# Mutating a minibinder against NrdR

The surface this binder covers lies mostly near the C-terminus of the bacterial transcriptional repressor NrdR. Two helical stretches and their connecting loop present aliphatic and aromatic side chains, bordered by charged ones.

Target sequence: MRCPFCAHDDSQVKDSRPTDDGAAIRRRRQCEGCGARFTTFERIQLREMTVVKSDGRREVFDRSKLERSISVACRKRPVDPARIERLATAIQRQIETSGDSEIPAASVGGMVMDGLKALDSVAYIRFASVYKDFREAKDFEDFAGAVSEAGRDG

Starting binder: GRPPLATLLAFYRLAGRAYENQPNASPRFRRQIRRAARELFRGVRTPEEADRAGRRFFAELDRLDRAQ

Predicted structure:
């Protein structure tokens, strides 16, 4: 593992423990070159997925980016961090088992919104306001209906 | 393309309701949300104007939520 501080390739694992959702192994490492300590996560990747952006650009699915997006939407909300981790894992597995090698970014956003609906309605709305792909009226109408159900509005 | 104006306005109305329906939402907080919606969306006639008003509305929702 290349050290993020000095680029030395060798490190010693000092501790290994499963994450709260059991989907990864958290390892504490110490660089053999500079002595710096850092944490790595070992996760199952069933296969590499390509995310297709609205402008046609392609990028590899990045679980860390997904988790960060969910966390930002949940900032200052009463949402257990372990539930955020479990949602990210569930979305990653759904993408990896879909049967397609590519997935639209809008579809990933839809999966996030479905999960956020169950977690916190304000986080759900925050995510939708920034990350929802509103290319077609049908997608937006489906979202509007889901917000009404999640909020149990009058 | 961008959603129709009516669809965008419906979304922002529902957003206000989500904040209003929080368990800790006071009557004052709810009134402030409704006042902000009326003021920020007054005269909005295009999807572009709705997006600008909507961004300001979300900033106000978060400010009001922090203040309660």
């Amino acid at each position: 593992m290349r050290c993020p501080f000095c680029a030395h390739d060798d490190s010693q694992v000092k501790d290994s423990r499963p994450t709260d959702d059991g989907a990864a192994i958290r390892r504490r490492r110490q660089c053999e070159g500079c002595g710096a300590r850092f944490t790595t996560f070992e996760r199952i990747q069933l296969r590499e997925m390509t995310v297709v952006k609205s402008d046609g650009r392609r990028e590899v699915f990045d679980r860390s980016k997904l988790e960060r997006s969910i966390s930002v939407a949940c900032r200052k909300r009463p949402v257990d961090p372990a539930r955020i981790e479990r949602l990210a894992t569930a979305i990653q597995r759904q993408i990896e088992t879909s049967g397609d090698s590519e997935i639209p970014a809008a579809s990933v956003g839809g999966m996030v919104m479905d999960g956020l609906k169950a977690l916190d309605s304000v986080a759900y709305i925050r995510f939708a306001s920034v990350y929802k792909d509103f290319r077609e009226a049908k997608d937006f109408e489906d979202f509007a209906g889901a917000v009404s159900e999640a909020g149990r509005d009058g | 393309g961008r959603p129709p104006l009516a669809t965008l306005l419906a979304f922002y109305r529902l957003a206000g309701r989500a904040y209003e329906n929080q368990p800790n939402a006071s009557p004052r907080f709810r009134r402030q949300i409704r006042r902000a919606a009326r003021e920020l969306f007054r005269g909005v006639r295009t999807p572009e104007e709705a997006d600008r008003a909507g961004r300001r509305f979300f900033a106000e929702l978060d400010r009001l939520d922090r203040a309660q």

All structures and binding outcomes here are computational predictions, not measurements. The binder has 68 residues, and all mutations are made in it; any residue numbered above 68 belongs to the target. Each design is built on the current lead and compared with it. That is initially the starting binder, which has no reliable pose on the target, so its contacts are unknown.

## P to Y at position 3, L to V at position 61

An aromatic ring replaces a loop proline, and a helix 3 leucine becomes shorter. The design scores below the lead. Its pose remains uncertain, and the two effects cannot be separated.

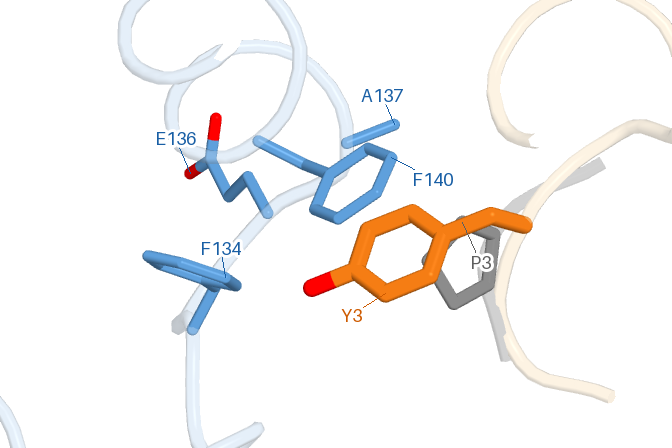
P to Y at position 3 (old side chain gray, new orange), with target F134, E136, A137 and F140 (blue). Dashes in these pictures mark polar contacts in a single prediction; the discussion ignores those that don't recur across predictions.

## F to M at position 11

In helix 1, a rigid ring gives way to a flexible hydrophobic chain. Predicted binding is reduced, with no dependable contacts to explain why.

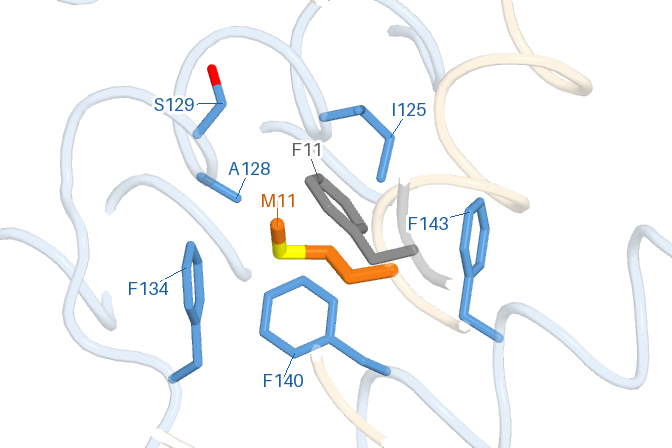
F to M at position 11, with target I125, A128, S129, F134, F140 and F143.

## P to G at position 4, F to Y at position 11

Glycine loosens the opening loop, while tyrosine adds a hydroxyl to helix 1. The pair scores below the lead and leaves the pose unresolved.

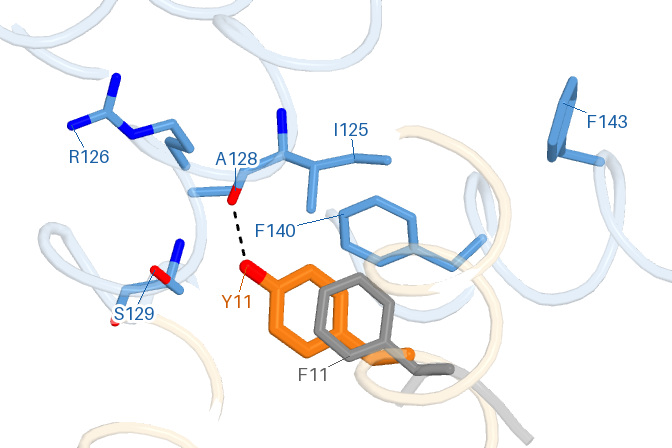
F to Y at position 11, with target I125, R126, A128, S129, F140 and F143.

## Y to H at position 19

This helix 1 ring becomes smaller and more polar. Predicted binding is reduced, again without a trustworthy interface.

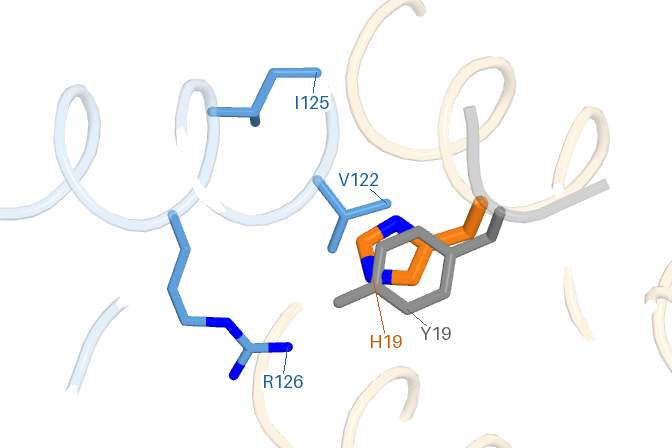
Y to H at position 19, with target V122, I125 and R126.

## F to L at position 11

Leucine keeps the position hydrophobic but removes the ring. The design scores below the lead, and its placement stays uncertain.

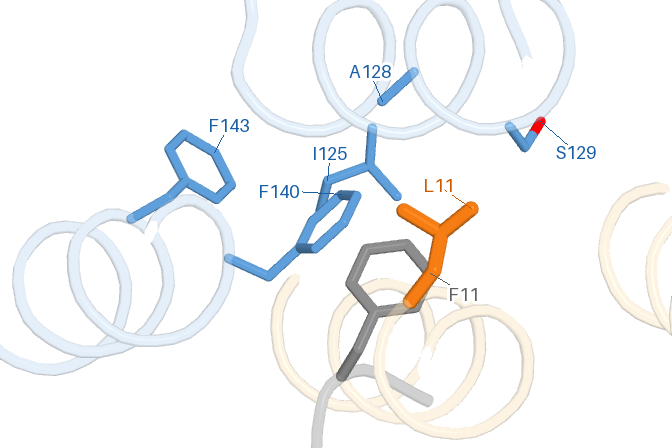
F to L at position 11, with target I125, A128, S129, F140 and F143.

## Y to D at position 19

A short acid replaces the tyrosine. Predicted binding is reduced and no clear pose emerges, so the starting binder remains the lead.

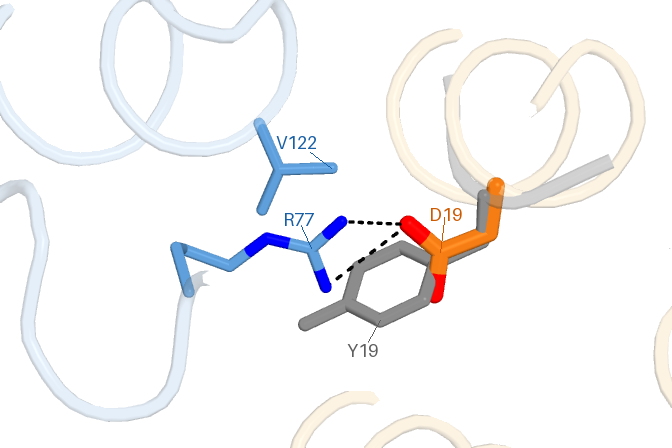
Y to D at position 19 in an overlay, with target R77 and V122.

## R to L at position 17

A long, charged side chain in helix 1 becomes compact and hydrophobic. Predicted binding is greatly improved, and this design becomes the current lead.

The binder now has a well-defined pose, with L17 resting against target A144. Leucine probably suits this nonpolar spot because it can cover the alanine's methyl group without drawing a charge out of water.

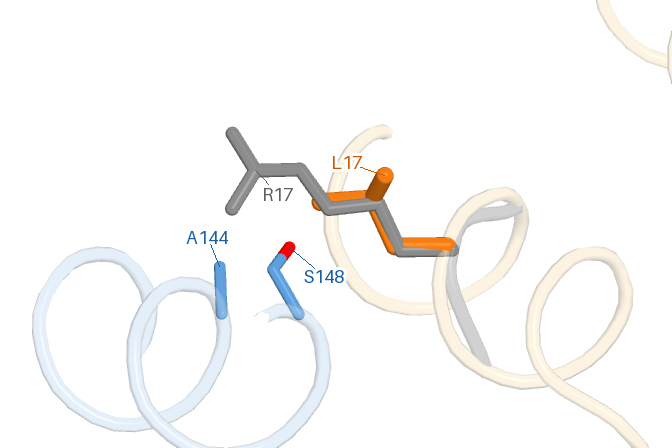
R to L at position 17 in an overlay, with target A144 and S148.

## L to I at position 14, D to P at position 62

In the lead, L14 sits among target Y124, I125, F140, F143 and A144, while D62 in helix 3 grazes R126. The design scores far below the lead and loses its defined pose. Isoleucine branches closer to the backbone and may fit poorly, while proline may disrupt the helix.

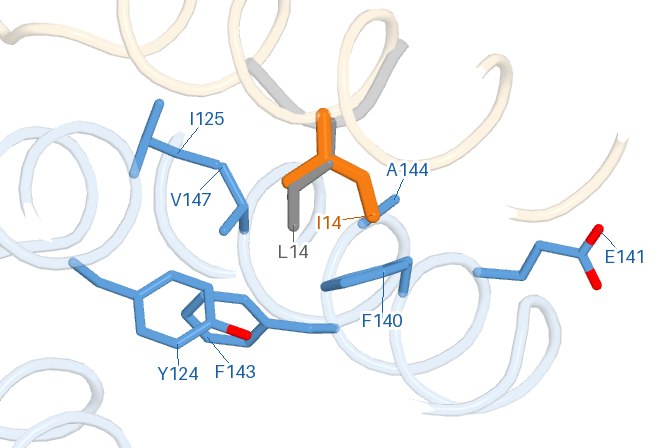
L to I at position 14 in an overlay, with target Y124, I125, F140, E141, F143, A144 and V147.

## T to P at position 7, A to L at position 18

Both positions lie in helix 1, where T7 touches target F140 and A18 touches S121. Predicted binding is improved, and both mutations enter the current lead.

P7 lies against E136 and A137, near the start of the binder helix, where proline is more easily tolerated. L18 keeps S121 and reaches Y124, I125 and F143, plausibly filling hydrophobic space that alanine leaves open. Elsewhere, binder D51 and D65 gain salt bridges to K132 and R77 respectively, while N21 loses contact with G151. Neither mutation can be credited alone.

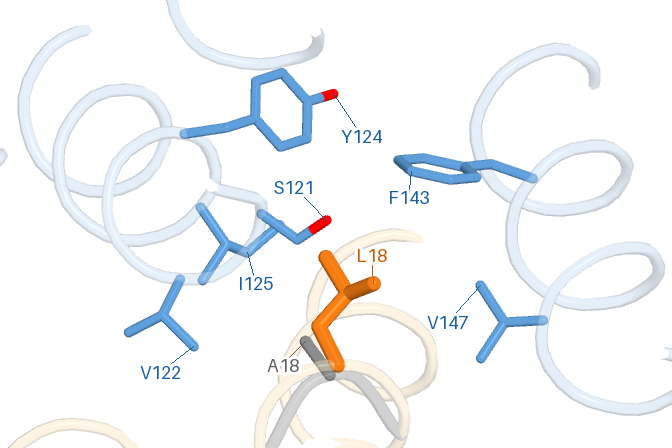
A to L at position 18, with target S121, V122, Y124, I125, F143 and V147.

## P to L at position 3

The loop residue P3 leans on target F134. With leucine here, predicted binding is sharply reduced.

L3 still touches F134, but binder P7 loses E136, and A10 loses A137 and F140. Proline's rigid backbone may help seat the beginning of helix 1.

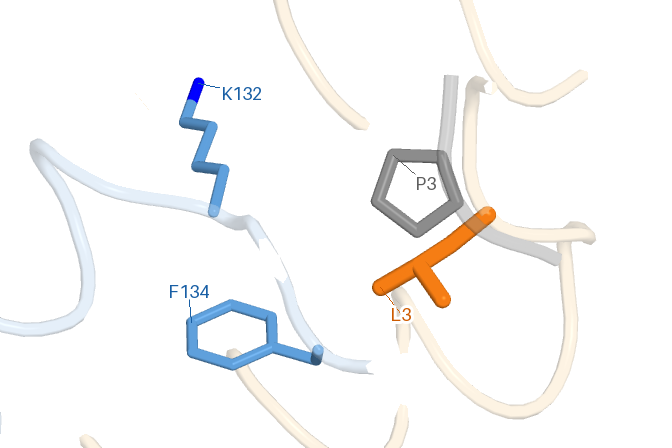
P to L at position 3, with target K132 and F134.

## R to L at position 13, R to K at position 55

R13 only brushes target A144 and S148, and R55 in helix 3 lies near the like-charged K132. The design scores far below the lead, with no reliable pose. Lysine retains the positive charge, and the earlier contacts do not explain so large a loss.

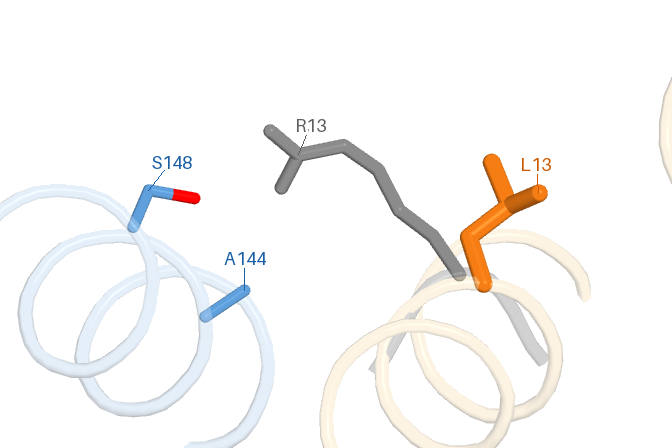
R to L at position 13 in an overlay, with target A144 and S148.

## D to E at position 65

D65 in helix 3 forms a salt bridge with target R77. Lengthening the acid leaves predicted binding essentially unchanged, and the lead keeps aspartate.

E65 reaches both R77 and R126. The extra bridge may be offset by the cost of ordering a longer side chain and shedding water.

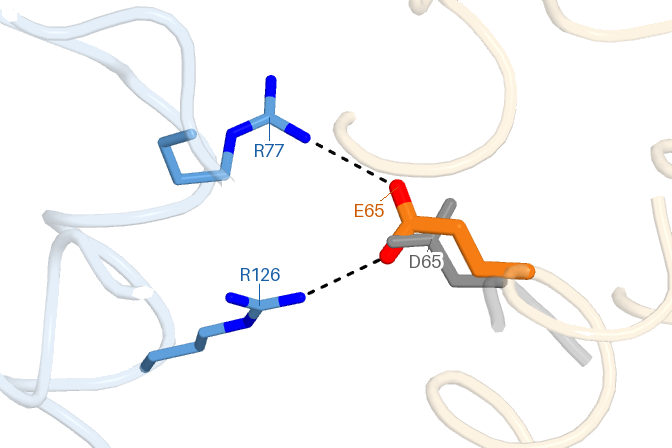
D to E at position 65, with target R77 and R126.

## Y to D at position 19, D to E at position 51

Y19 rests on target V122, and D51 pairs with K132. Predicted binding is greatly reduced, and the pose becomes uncertain. Aspartate likely covers the valine poorly, consistent with the earlier losses on replacing this tyrosine, though the longer acid at position 51 may contribute.

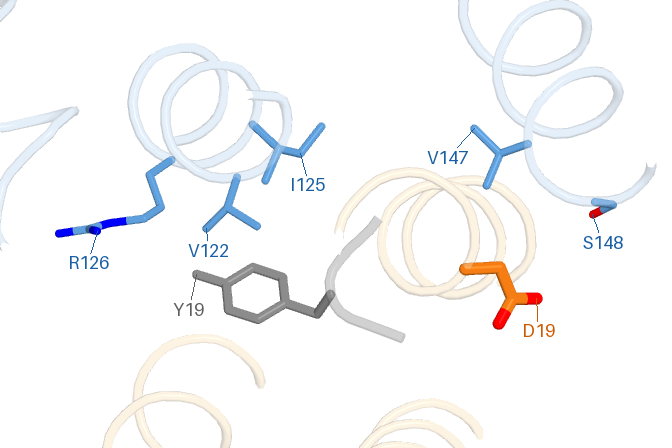
Y to D at position 19 in an overlay, with target V122, I125, R126, V147 and S148.

## P to A at position 3, R to E at position 13

P3 contacts target F134, while R13 skims A144 and S148. The design scores far below the lead and has no dependable placement. Losing proline may again loosen the loop, but the charge reversal could also be responsible.

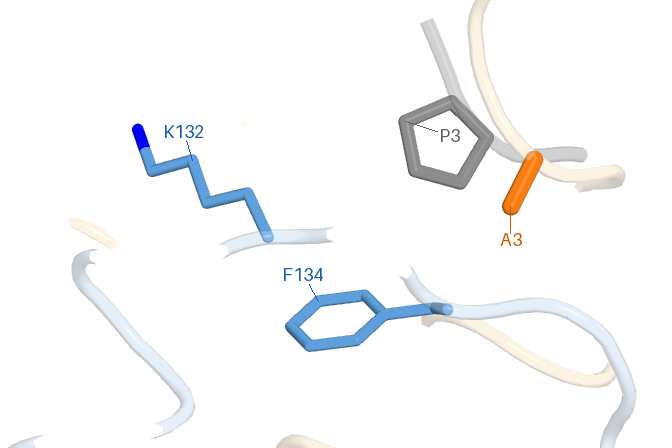
P to A at position 3 in an overlay, with target K132 and F134.

## L to D at position 14

The lead's L14 nestles against target I125, F140, F143 and A144. With aspartate, predicted binding is greatly reduced and the defined pose disappears. Burying a charge among these nonpolar groups is probably costly.

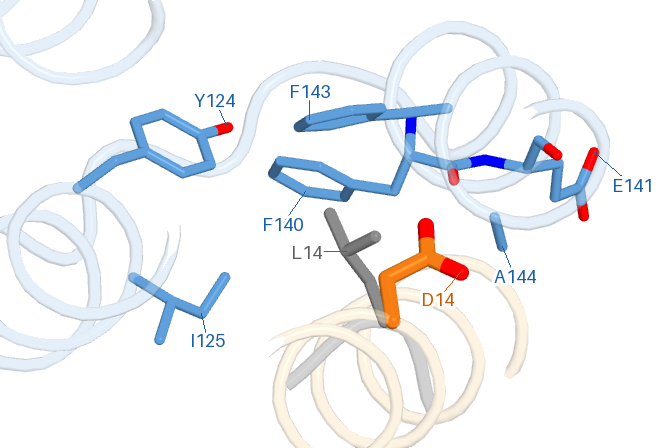
L to D at position 14 in an overlay, with target Y124, I125, F140, E141, F143 and A144.

## L to M at position 14

Methionine offers the same target pocket an unbranched hydrophobic chain. It scores far below the lead, without a reliable pose. Hydrophobicity alone therefore seems insufficient: all the replacements here are consistent with a preference for leucine's shape.

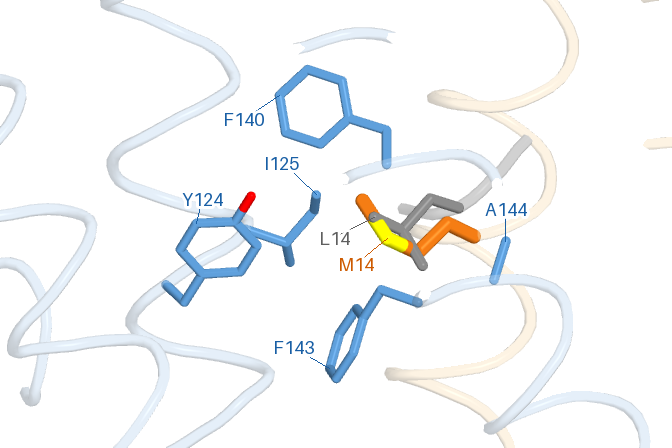
L to M at position 14, with target Y124, I125, F140, F143 and A144.

## L to S at position 8, Q to W at position 22

L8 contacts target F134, while the loop residue Q22 hydrogen-bonds to R77 and touches V122. Predicted binding is sharply reduced, and the interface is no longer clear. Serine offers little nonpolar surface, and tryptophan cannot accept a hydrogen bond as glutamine does; either could matter.

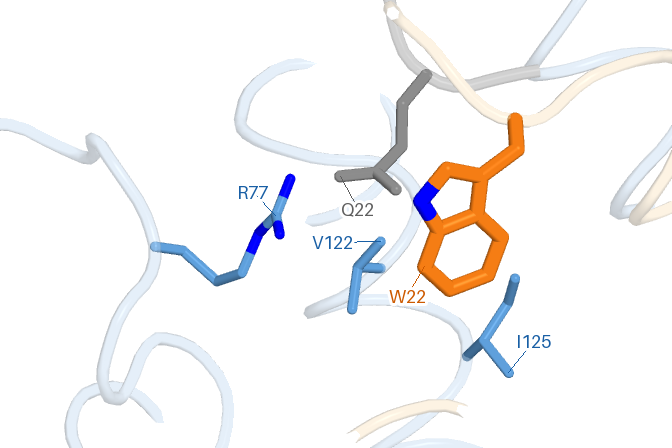
Q to W at position 22, with target R77, V122 and I125.

## D to N at position 62, D to P at position 65

D62 lightly touches target R126, and D65 pairs with R77. The design scores far below the lead and loses its settled pose. Likely causes are the removal of negative charge beside these arginines, distortion of helix 3 by proline, or both.

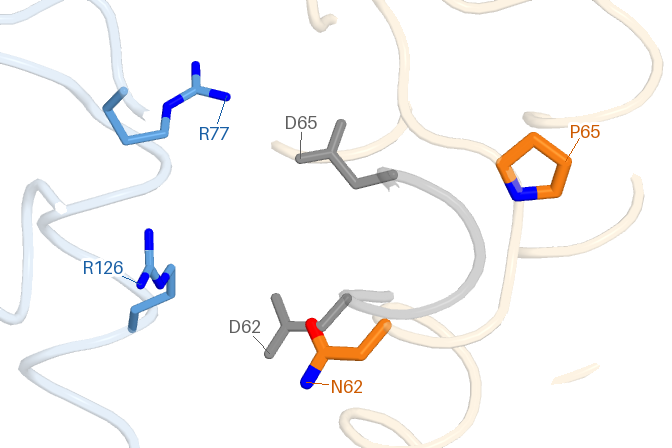
D to N at position 62 and D to P at position 65, with target R77 and R126.

## F to M at position 11, E to K at position 20

F11 lies against target I125, A128, S129, F134 and F140, whereas E20 has no persistent partner on the target. The design scores above the current lead, and both mutations are kept.

M11 retains those contacts except A128, and K20 also lacks a steady partner. Binder P3 gains K132, and P7 gains F134. Methionine's flexibility may let neighboring residues settle closer, yet the same mutation alone scores below the starting binder. The gain could thus depend on the intervening mutations, on K20, or on both.

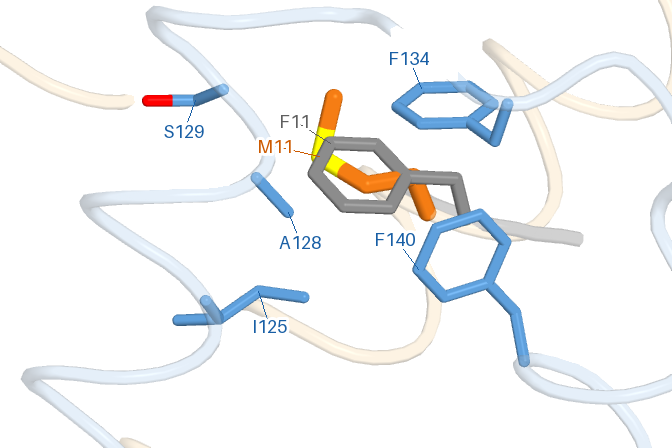
F to M at position 11, with target I125, A128, S129, F134 and F140.

## The resulting binder

This last design is the best overall, with a well-defined modelled interface and predicted binding far above that of the start. It carries P7, M11, L17, L18 and K20.

Final sequence: GRPPLAPLLAMYRLAGLLYKNQPNASPRFRRQIRRAARELFRGVRTPEEADRAGRRFFAELDRLDRAQ

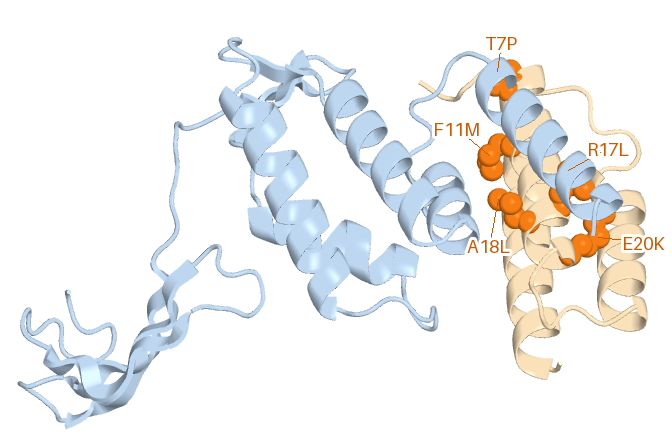
The whole complex, with the target pale blue, the binder pale orange and side chains that differ from the start as orange spheres.

## What the predictions favor

Helix 1 carries the hydrophobic center of the interface. The predictions favor leucine at position 14 against target I125, F140, F143 and A144, and at position 17 over A144. With less certainty, they favor L18 against S121, I125 and F143, and a sizeable hydrophobic residue at position 11. Binder P3, P7 and L8 gather around F134, while Y19 covers V122 and hydrogen-bonds to R126.

At the positively charged rim, the modelled interface uses polar and acidic partners: Q22 and D65 for R77, D62 for R126, and D51 for K132. Glutamate serves about equally well at position 65, and binder F58 adds packing against I125, R126 and S129.

The predictions argue against charge or altered shape at position 14, and against replacing P3 or Y19. Proline in helix 3 and replacement of R13 also look risky, although both appear only alongside other mutations.